Interviewer: The target is an alkyl sulfatase C-terminal domain-containing protein from a Euryarchaeota archaeon.

Target sequence: MEIGEELRRTIEKFVGEVNNNERVQKLIRKWSSVVNIWGRDIDEGYILEVQNGKVISVRKAASKDDATVKVIGDTATLIRMFNGKEKIAHLYLDGVIETYGSERDQIVLDAIARLLWS

Starting 92-residue minibinder: MLDPEDVILEFLEKNLDEDEAEELYAEMSKDPLFDELIDAVRSSQPKSPEEAADALARALFLAMYSGEFSDPDDIIIEGLIQILDEPDDYED

Backbone model:
Amino acid sequence: MEIGEELRRTIEKFVGEVNNNERVQKLIRKWSSVVNIWGRDIDEGYILEVQNGKVISVRKAASKDDATVKVIGDTATLIRMFNGKEKIAHLYLDGVIETYGSERDQIVLDAIARLLWS
Amino acid sequence: MLDPEDVILEFLEKNLDEDEAEELYAEMSKDPLFDELIDAVRSSQPKSPEEAADALARALFLAMYSGEFSDPDDIIIEGLIQILDEPDDYED
Repeated sequence: MEIGEELRRTIEKFVGEVNNNERVQKLIRKWSSVVNIWGRDIDEGYILEVQNGKVISVRKAASKDDATVKVIGDTATLIRMFNGKEKIAHLYLDGVIETYGSERDQIVLDAIARLLWS
Repeated sequence: MLDPEDVILEFLEKNLDEDEAEELYAEMSKDPLFDELIDAVRSSQPKSPEEAADALARALFLAMYSGEFSDPDDIIIEGLIQILDEPDDYED
């Protein structure tokens, strides 16, 4: 069982939840972004391509810097976060993860999580 | 000087009819965070509606990511994200 494959499966499940949740879809319907979710302990990550609220692609990231919007952390932490076990803003405040991107993009990321797992 | 409350309502009206926008504004204003965000935007002395929206985005980001302000309720997040979107061209 490779942790990088577990991250990939976690992200694919998260994507399905985003694309099928009516409240999330209404909230983010005008949002387009490219988000790199990067496991810094394994130097491996995945790019989410979002177009008008829909995640249209999940692909392996070429590097940590393959997108300007980034969520960077240890892979086990990212797995828990994208399964709804940790809050992105709390992990950021505690310095456990790093988040990068415009304030708007970071607001949207936290808002998606709040609607999925509130 | 721009009144951030008027700016917020104007942006809501771009996406909702007048009655819906006023109702959503009233619900957002019940959250103590709303007054804190308005005060933050007013203190930044924005010179345009765009500057007011930028100041609002910054204040909301701080509320969600820093714990500087009251914890936001779902209704205020849903309402304010509409303001942070670029204007829809349907009214041009």

How does the binder sit?

Designer: Mainly on its fourth and fifth helices. Its L60, F61, M64, I81 and L84 surround target I107, and its Y65 reaches target A89 and Y92. Binder R58, D71 and E78 form salt bridges with target E103, R114 and R23, respectively. Every structure and outcome here is computed, not measured. Mutations are the binder's, and the residues they touch are the target's. Each trial builds on the parent, the best design so far.

Interviewer: The first trial is M64D/D71N/D74A. M64 lies against I107 and D110, loop residue D71 pairs with R114, and D74 grazes R23, R114 and S118. How does it compare with the parent?

Designer: It is predicted to fall short, with no reliable placement. Aspartate beside target D110 may be repelled, and asparagine lacks the charge to pair with R114.

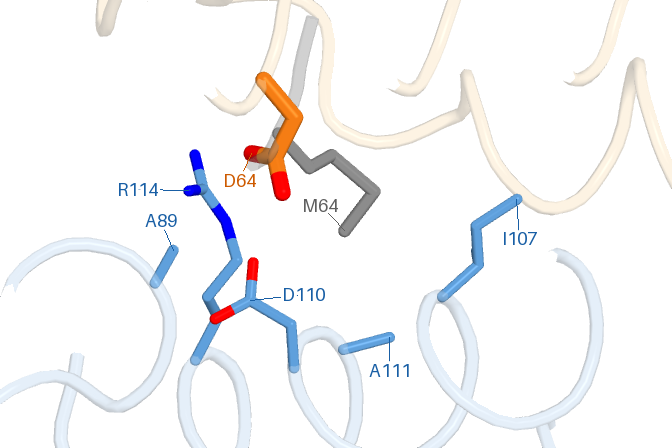
M64D near target I107 and D110, overlaid on the parent's pose, with old side chains gray, new ones orange and target residues blue. Dashes in these pictures mark polar contacts in a single prediction; the discussion ignores those that don't recur across predictions.

Interviewer: In Y65F/D74L, Y65 touches A89, Y92, Q106 and D110, hydrogen-bonding to the Q106 backbone, while D74 makes only glancing contact. Better or worse?

Designer: Better; predicted binding improves, and this becomes the parent. F65 gives up the hydrogen bond but adds I88, and L74 rests on R114 and L115. Both sites may suit nonpolar side chains, though either could drive the gain.

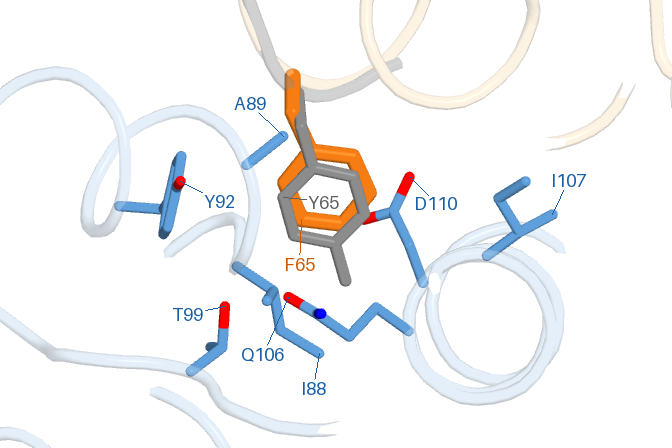
Y65F with target I88, A89 and Y92.

Interviewer: D54N/F65I changes two residues in helix 4: D54, paired with R104, and the new phenylalanine. Is weaker binding predicted?

Designer: Yes, far weaker binding is predicted, and no dependable pose emerges. Asparagine drops the charge, and branched isoleucine probably cannot cover the ring's patch.

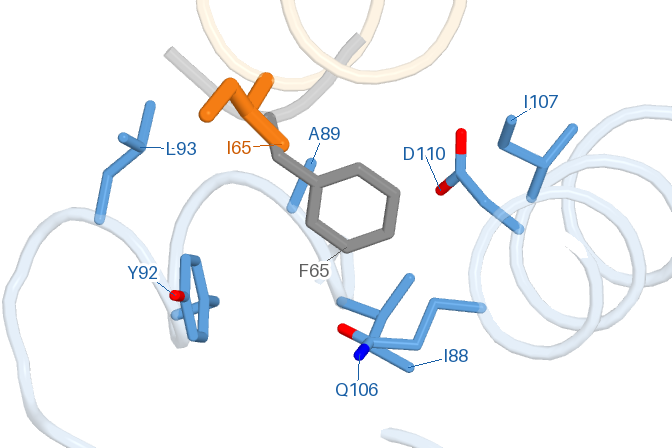
F65I with target A89, Y92 and Q106.

Interviewer: F61 covers E103, Q106 and I107, and M64 touches I107, D110 and R114. Is F61W/M64A expected to bind worse?

Designer: Yes, much worse in the prediction, with the placement uncertain. Tryptophan may crowd the center while alanine leaves a gap.

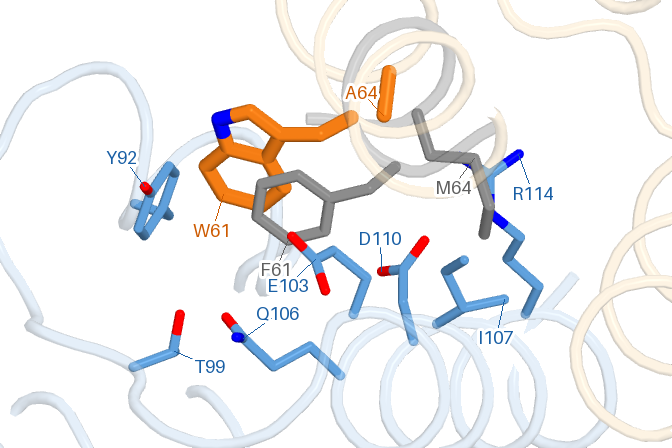
F61W/M64A near target Q106 and I107, overlaid on the parent's pose.

Interviewer: I81 nestles against L27, I107 and V108, A53 brushes R104, and binder D89 brushes K30. How does A53G/I81R/D89A compare?

Designer: It is predicted to fall far short, and finds no convincing pose. Arginine brings charge into a greasy patch, and glycine may loosen helix 4.

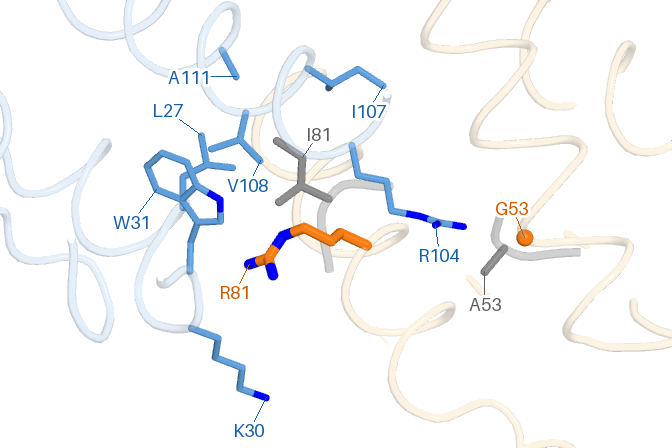
I81R and A53G with target L27, R104 and V108.

Interviewer: A53Q/L84D changes A53 again, plus L84, which leans on R104 and hydrogen-bonds to it through the backbone. Better or worse?

Designer: Worse; predicted binding drops, and the pose is unresolved. Aspartate might seem a partner for R104, but leucine's packing may matter more.

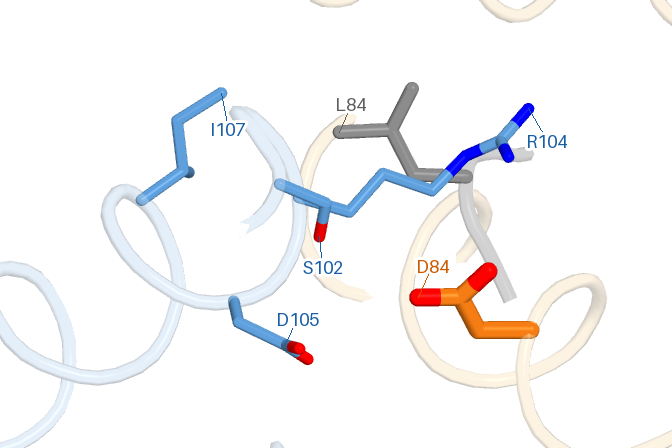
L84D near target R104 and I107, overlaid on the parent's pose.

Interviewer: D71S/L84R replaces that leucine and the aspartate paired with R114. Is weaker binding expected?

Designer: Yes, weaker binding is expected, again without a trustworthy pose. Both charges at 84 fare poorly, consistent with a need for nonpolar packing, though each comes with another mutation.

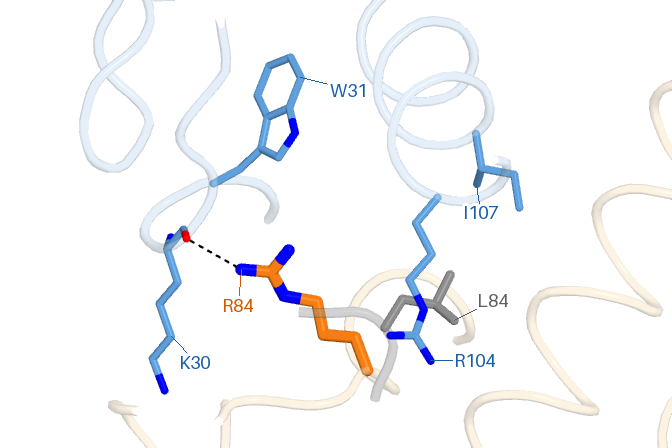
L84R with target K30, W31 and R104.

Interviewer: F61T/L74R replaces the ring over I107 and the leucine on R114 and L115. Is it predicted to bind worse?

Designer: Yes, far worse by prediction, with no settled placement. Threonine offers little surface, and arginine may be repelled by target R23 and R114.

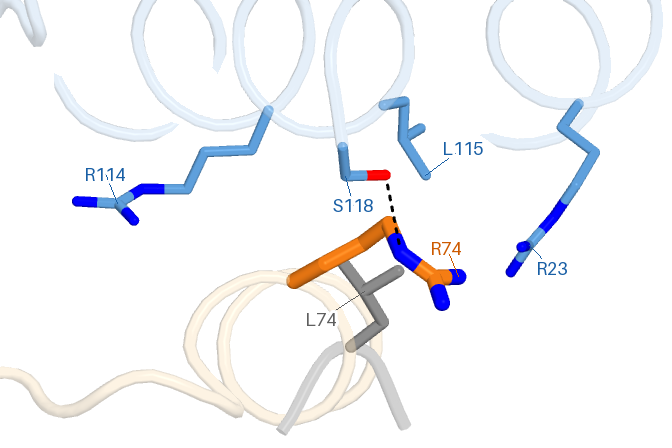
L74R with target R23, R114 and L115.

Interviewer: In A57T/D89E, A57 skims E103, R104 and I107, and binder D89 skims K30. How does it compare?

Designer: It is predicted to outperform the parent, and replaces it. T57 touches the same residues lightly, E89 makes no lasting contact, and binder D54 loses its bridge to R104. These contacts don't explain the gain.

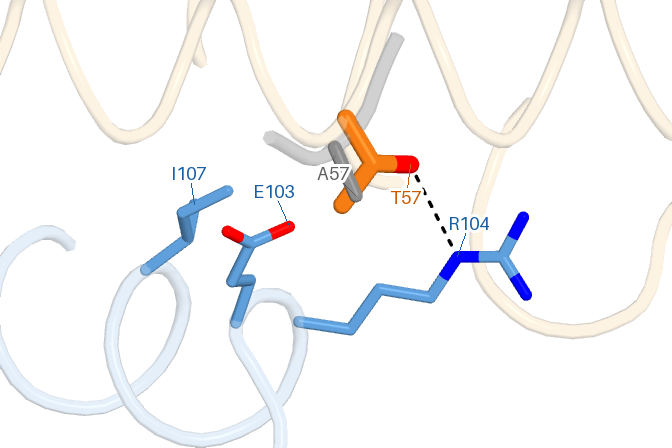
A57T with target E103, R104 and I107.

Interviewer: I77S/I81Y changes helix 5, where I77 lies on A111 and R114, and I81 on L27, I107 and V108. Better or worse?

Designer: Much worse; predicted binding drops sharply, leaving no credible pose. Serine likely sheds nonpolar contact, while tyrosine may be too bulky.

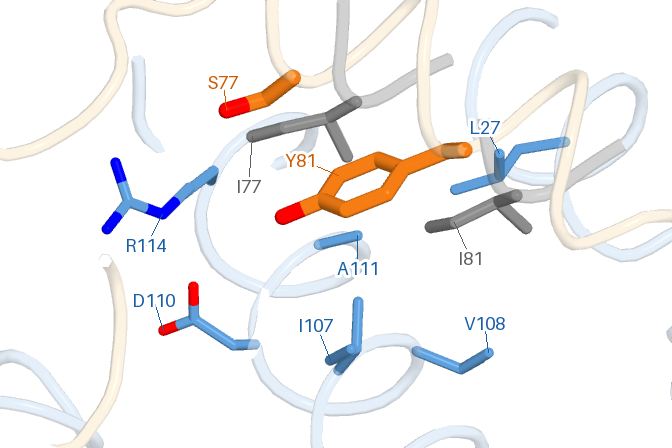
I81Y and I77S with target L27, V108 and A111.

Interviewer: I77W/P87W alters the same isoleucine and a loop proline with no stable target contact. Would the predicted binding be weaker?

Designer: Yes, weaker binding is predicted. W77 adds I107, W87 stays unengaged, and binder E86 and D88 gain bridges to K30 and R104. But binder I81 loses I107, so the large ring may disturb neighboring packing.

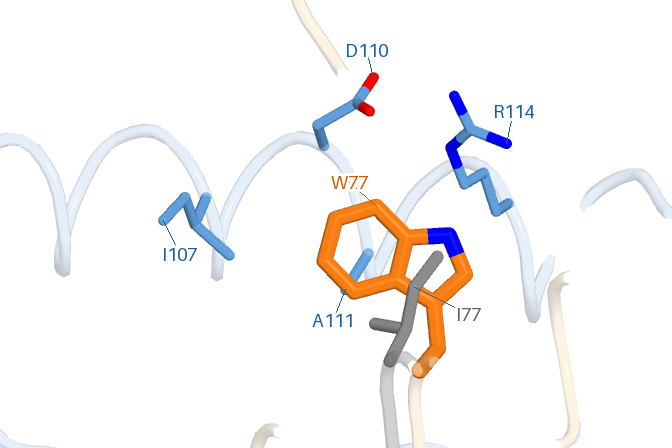
I77W with target I107, A111 and R114.

Interviewer: L60 touches I107, and F65 spans A89, Y92, Q106 and D110. Is L60I/F65M expected to bind worse?

Designer: Yes, worse, going by the model. I60 keeps I107, but M65 holds only A89 and Y92, and binder I81 loses I107. As with isoleucine at 65, the missing ring may be the cost.

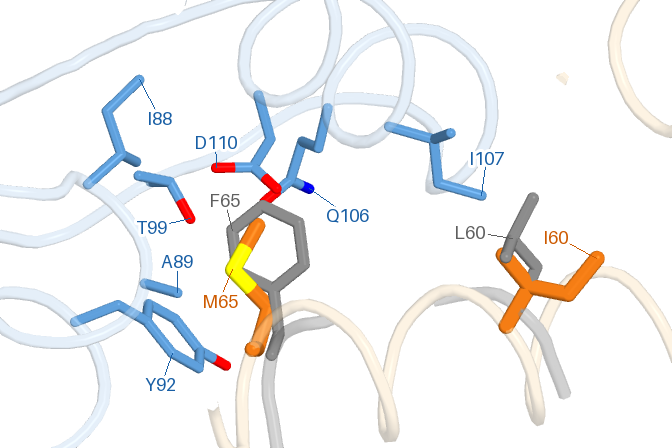
F65M and L60I with target A89, Y92 and I107.

Interviewer: T57 sits lightly by E103, R104 and I107, while E78 pairs with R23 and touches L27 and L115. How does T57D/E78L compare?

Designer: It is predicted to fall well short, with no clear placement. Aspartate may be repelled by target E103, and leucine cannot form the salt bridge.

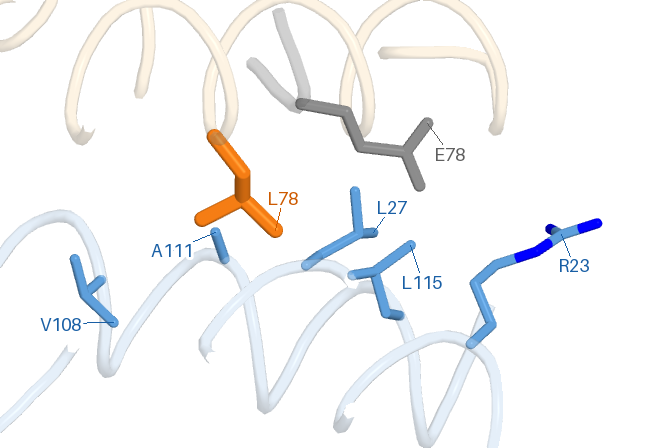
E78L with target R23, L27 and L115.

Interviewer: D71E/I77V/E78R changes the partners of R114 and R23, plus the isoleucine on A111 and R114. Better or worse?

Designer: Neither; predicted binding is about the same, and the parent stays. The binder shifts: E71 takes over R23, V77 meets L27, I107 and A111, and R78 grazes K26 and L27. Binder M64 and F69 gain backbone hydrogen bonds to R114, while I81 loses I107. The new contacts may offset the lost ones.

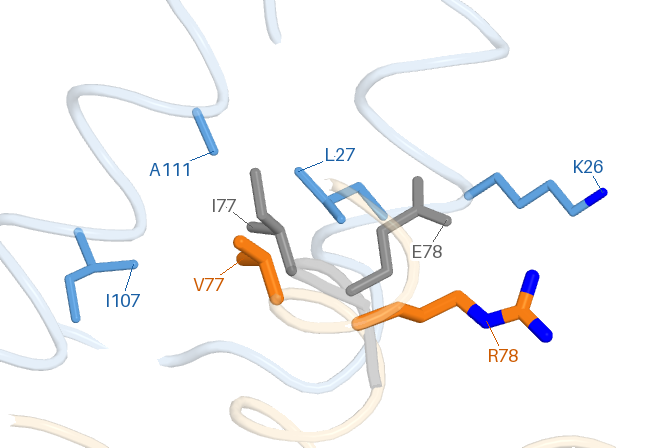
I77V and E78R with target K26, L27 and A111, the old binder laid onto the new pose.

Interviewer: R58 pairs with E103, and M64 lies on I107 and D110. Would R58N/M64F be expected to bind less well?

Designer: Yes, much weaker binding is expected, and the pose is uncertain. Asparagine may not reach E103, and a rigid ring may fit poorly where methionine can bend.

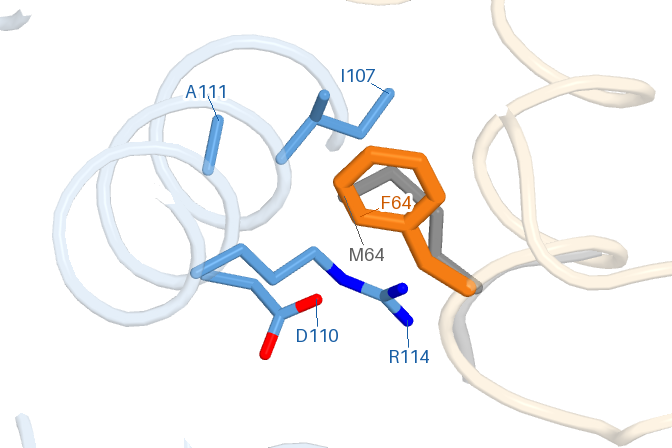
M64F with target I107, D110 and R114.

Interviewer: A53 now has no persistent contact, and F61 still covers E103, Q106 and I107. Is A53M/F61L predicted to bind worse?

Designer: Yes, worse in the prediction. M53 stays unengaged, L61 loses E103, and the pose moves. Binder M64 gains a backbone hydrogen bond to R114, but D71 and I77 lose that residue and F65 loses Q106. Phenylalanine may help hold the helices in register.

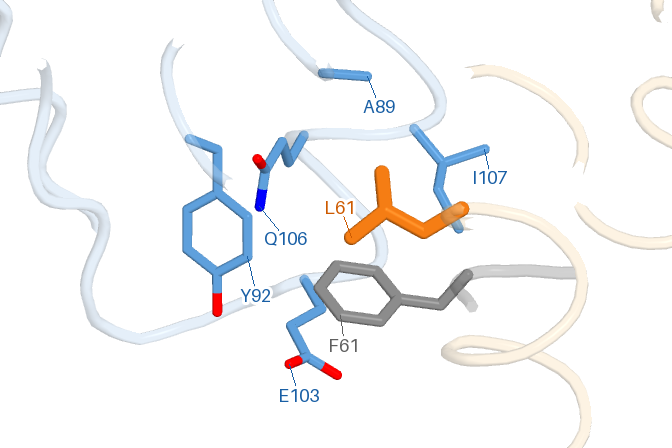
F61L with target E103, Q106 and I107.

Interviewer: L33M/R58H/E91L changes the arginine paired with E103 and two residues without regular target contact. How does it compare?

Designer: It is predicted to outperform the parent, and is carried forward. H58 lies against E103 with a hydrogen bond replacing the salt bridge, while M33 and L91 remain off the interface. A compact hydrogen-bonding ring may suit this spot, but its share of the gain is unknown.

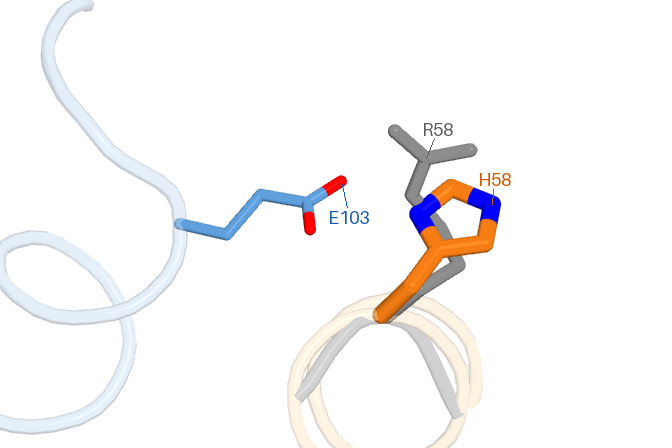
R58H with target E103.

Interviewer: H58Y/F61R replaces that histidine on E103 and the phenylalanine on E103, Q106 and I107. Better or worse?

Designer: Far worse; predicted binding drops, with no reliable pose. Arginine could pair with E103, but probably covers I107 poorly, and tyrosine may be too long at 58.

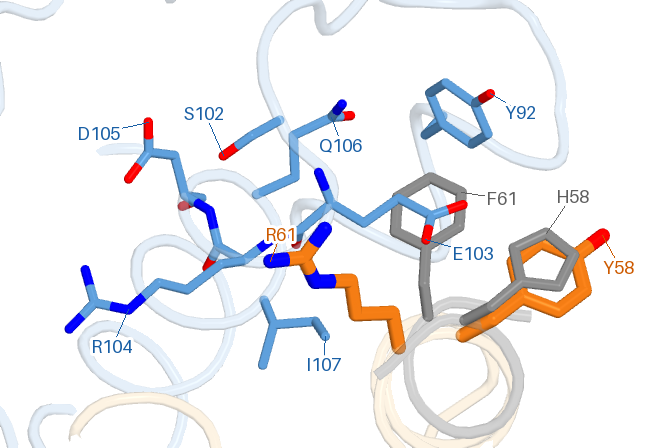
F61R and H58Y near target E103 and I107, overlaid on the parent's pose.

Interviewer: In Q82E/D92N, neither Q82 in helix 5 nor the binder's terminal D92 holds a target contact. Is weaker binding predicted?

Designer: No, better binding is predicted, and both mutations stay. E82 forms a salt bridge with R29, and N92 remains free. Binder L74 picks up R114 again, while I81 loses I107. The new charge pair is the likeliest reason, though it isn't isolated.

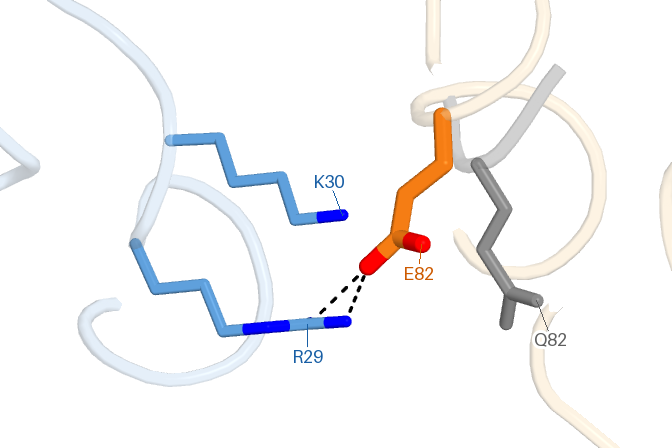
Q82E with target R29 and K30.

Interviewer: Which design is best overall?

Designer: That one, carrying L33M/A57T/R58H/Y65F/D74L/Q82E/D89E/E91L/D92N. It is predicted to bind far better than the start, with a confidently modelled interface.

Final sequence: MLDPEDVILEFLEKNLDEDEAEELYAEMSKDPMFDELIDAVRSSQPKSPEEAADALTHALFLAMFSGEFSDPDLIIIEGLIEILDEPDEYLN

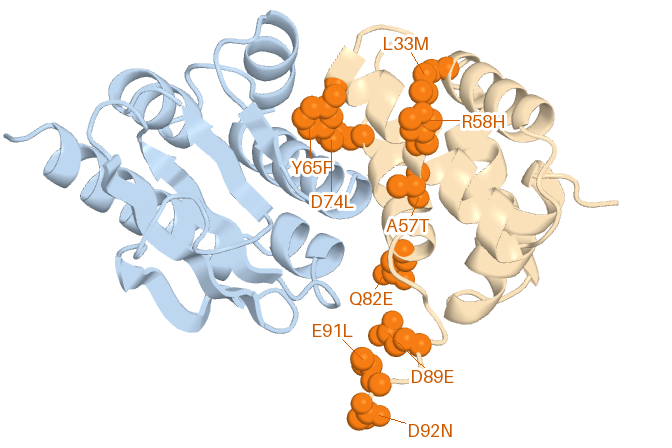
The final complex, target pale blue and binder pale orange, with side chains that differ from the start as orange spheres.

Interviewer: What does this target want from a binder?

Designer: The predictions favor nonpolar cover around target I107, from binder L60, F61, M64 and L84. They favor phenylalanine at 61 and 65, the latter against target A89 and Y92, and medium-sized aliphatic side chains at 74, 77 and 81, along target R114, L115, L27 and V108.

At the rim, they favor acidic binder residues at 71, 78 and 82, facing target R114, R23 and R29, with threonine at 57 and histidine at 58 beside target E103.

They disfavor charges in the nonpolar positions, bulky rings at 64, 77 and 81, and losing either phenylalanine. Since mutations always come in groups, each preference remains an inference.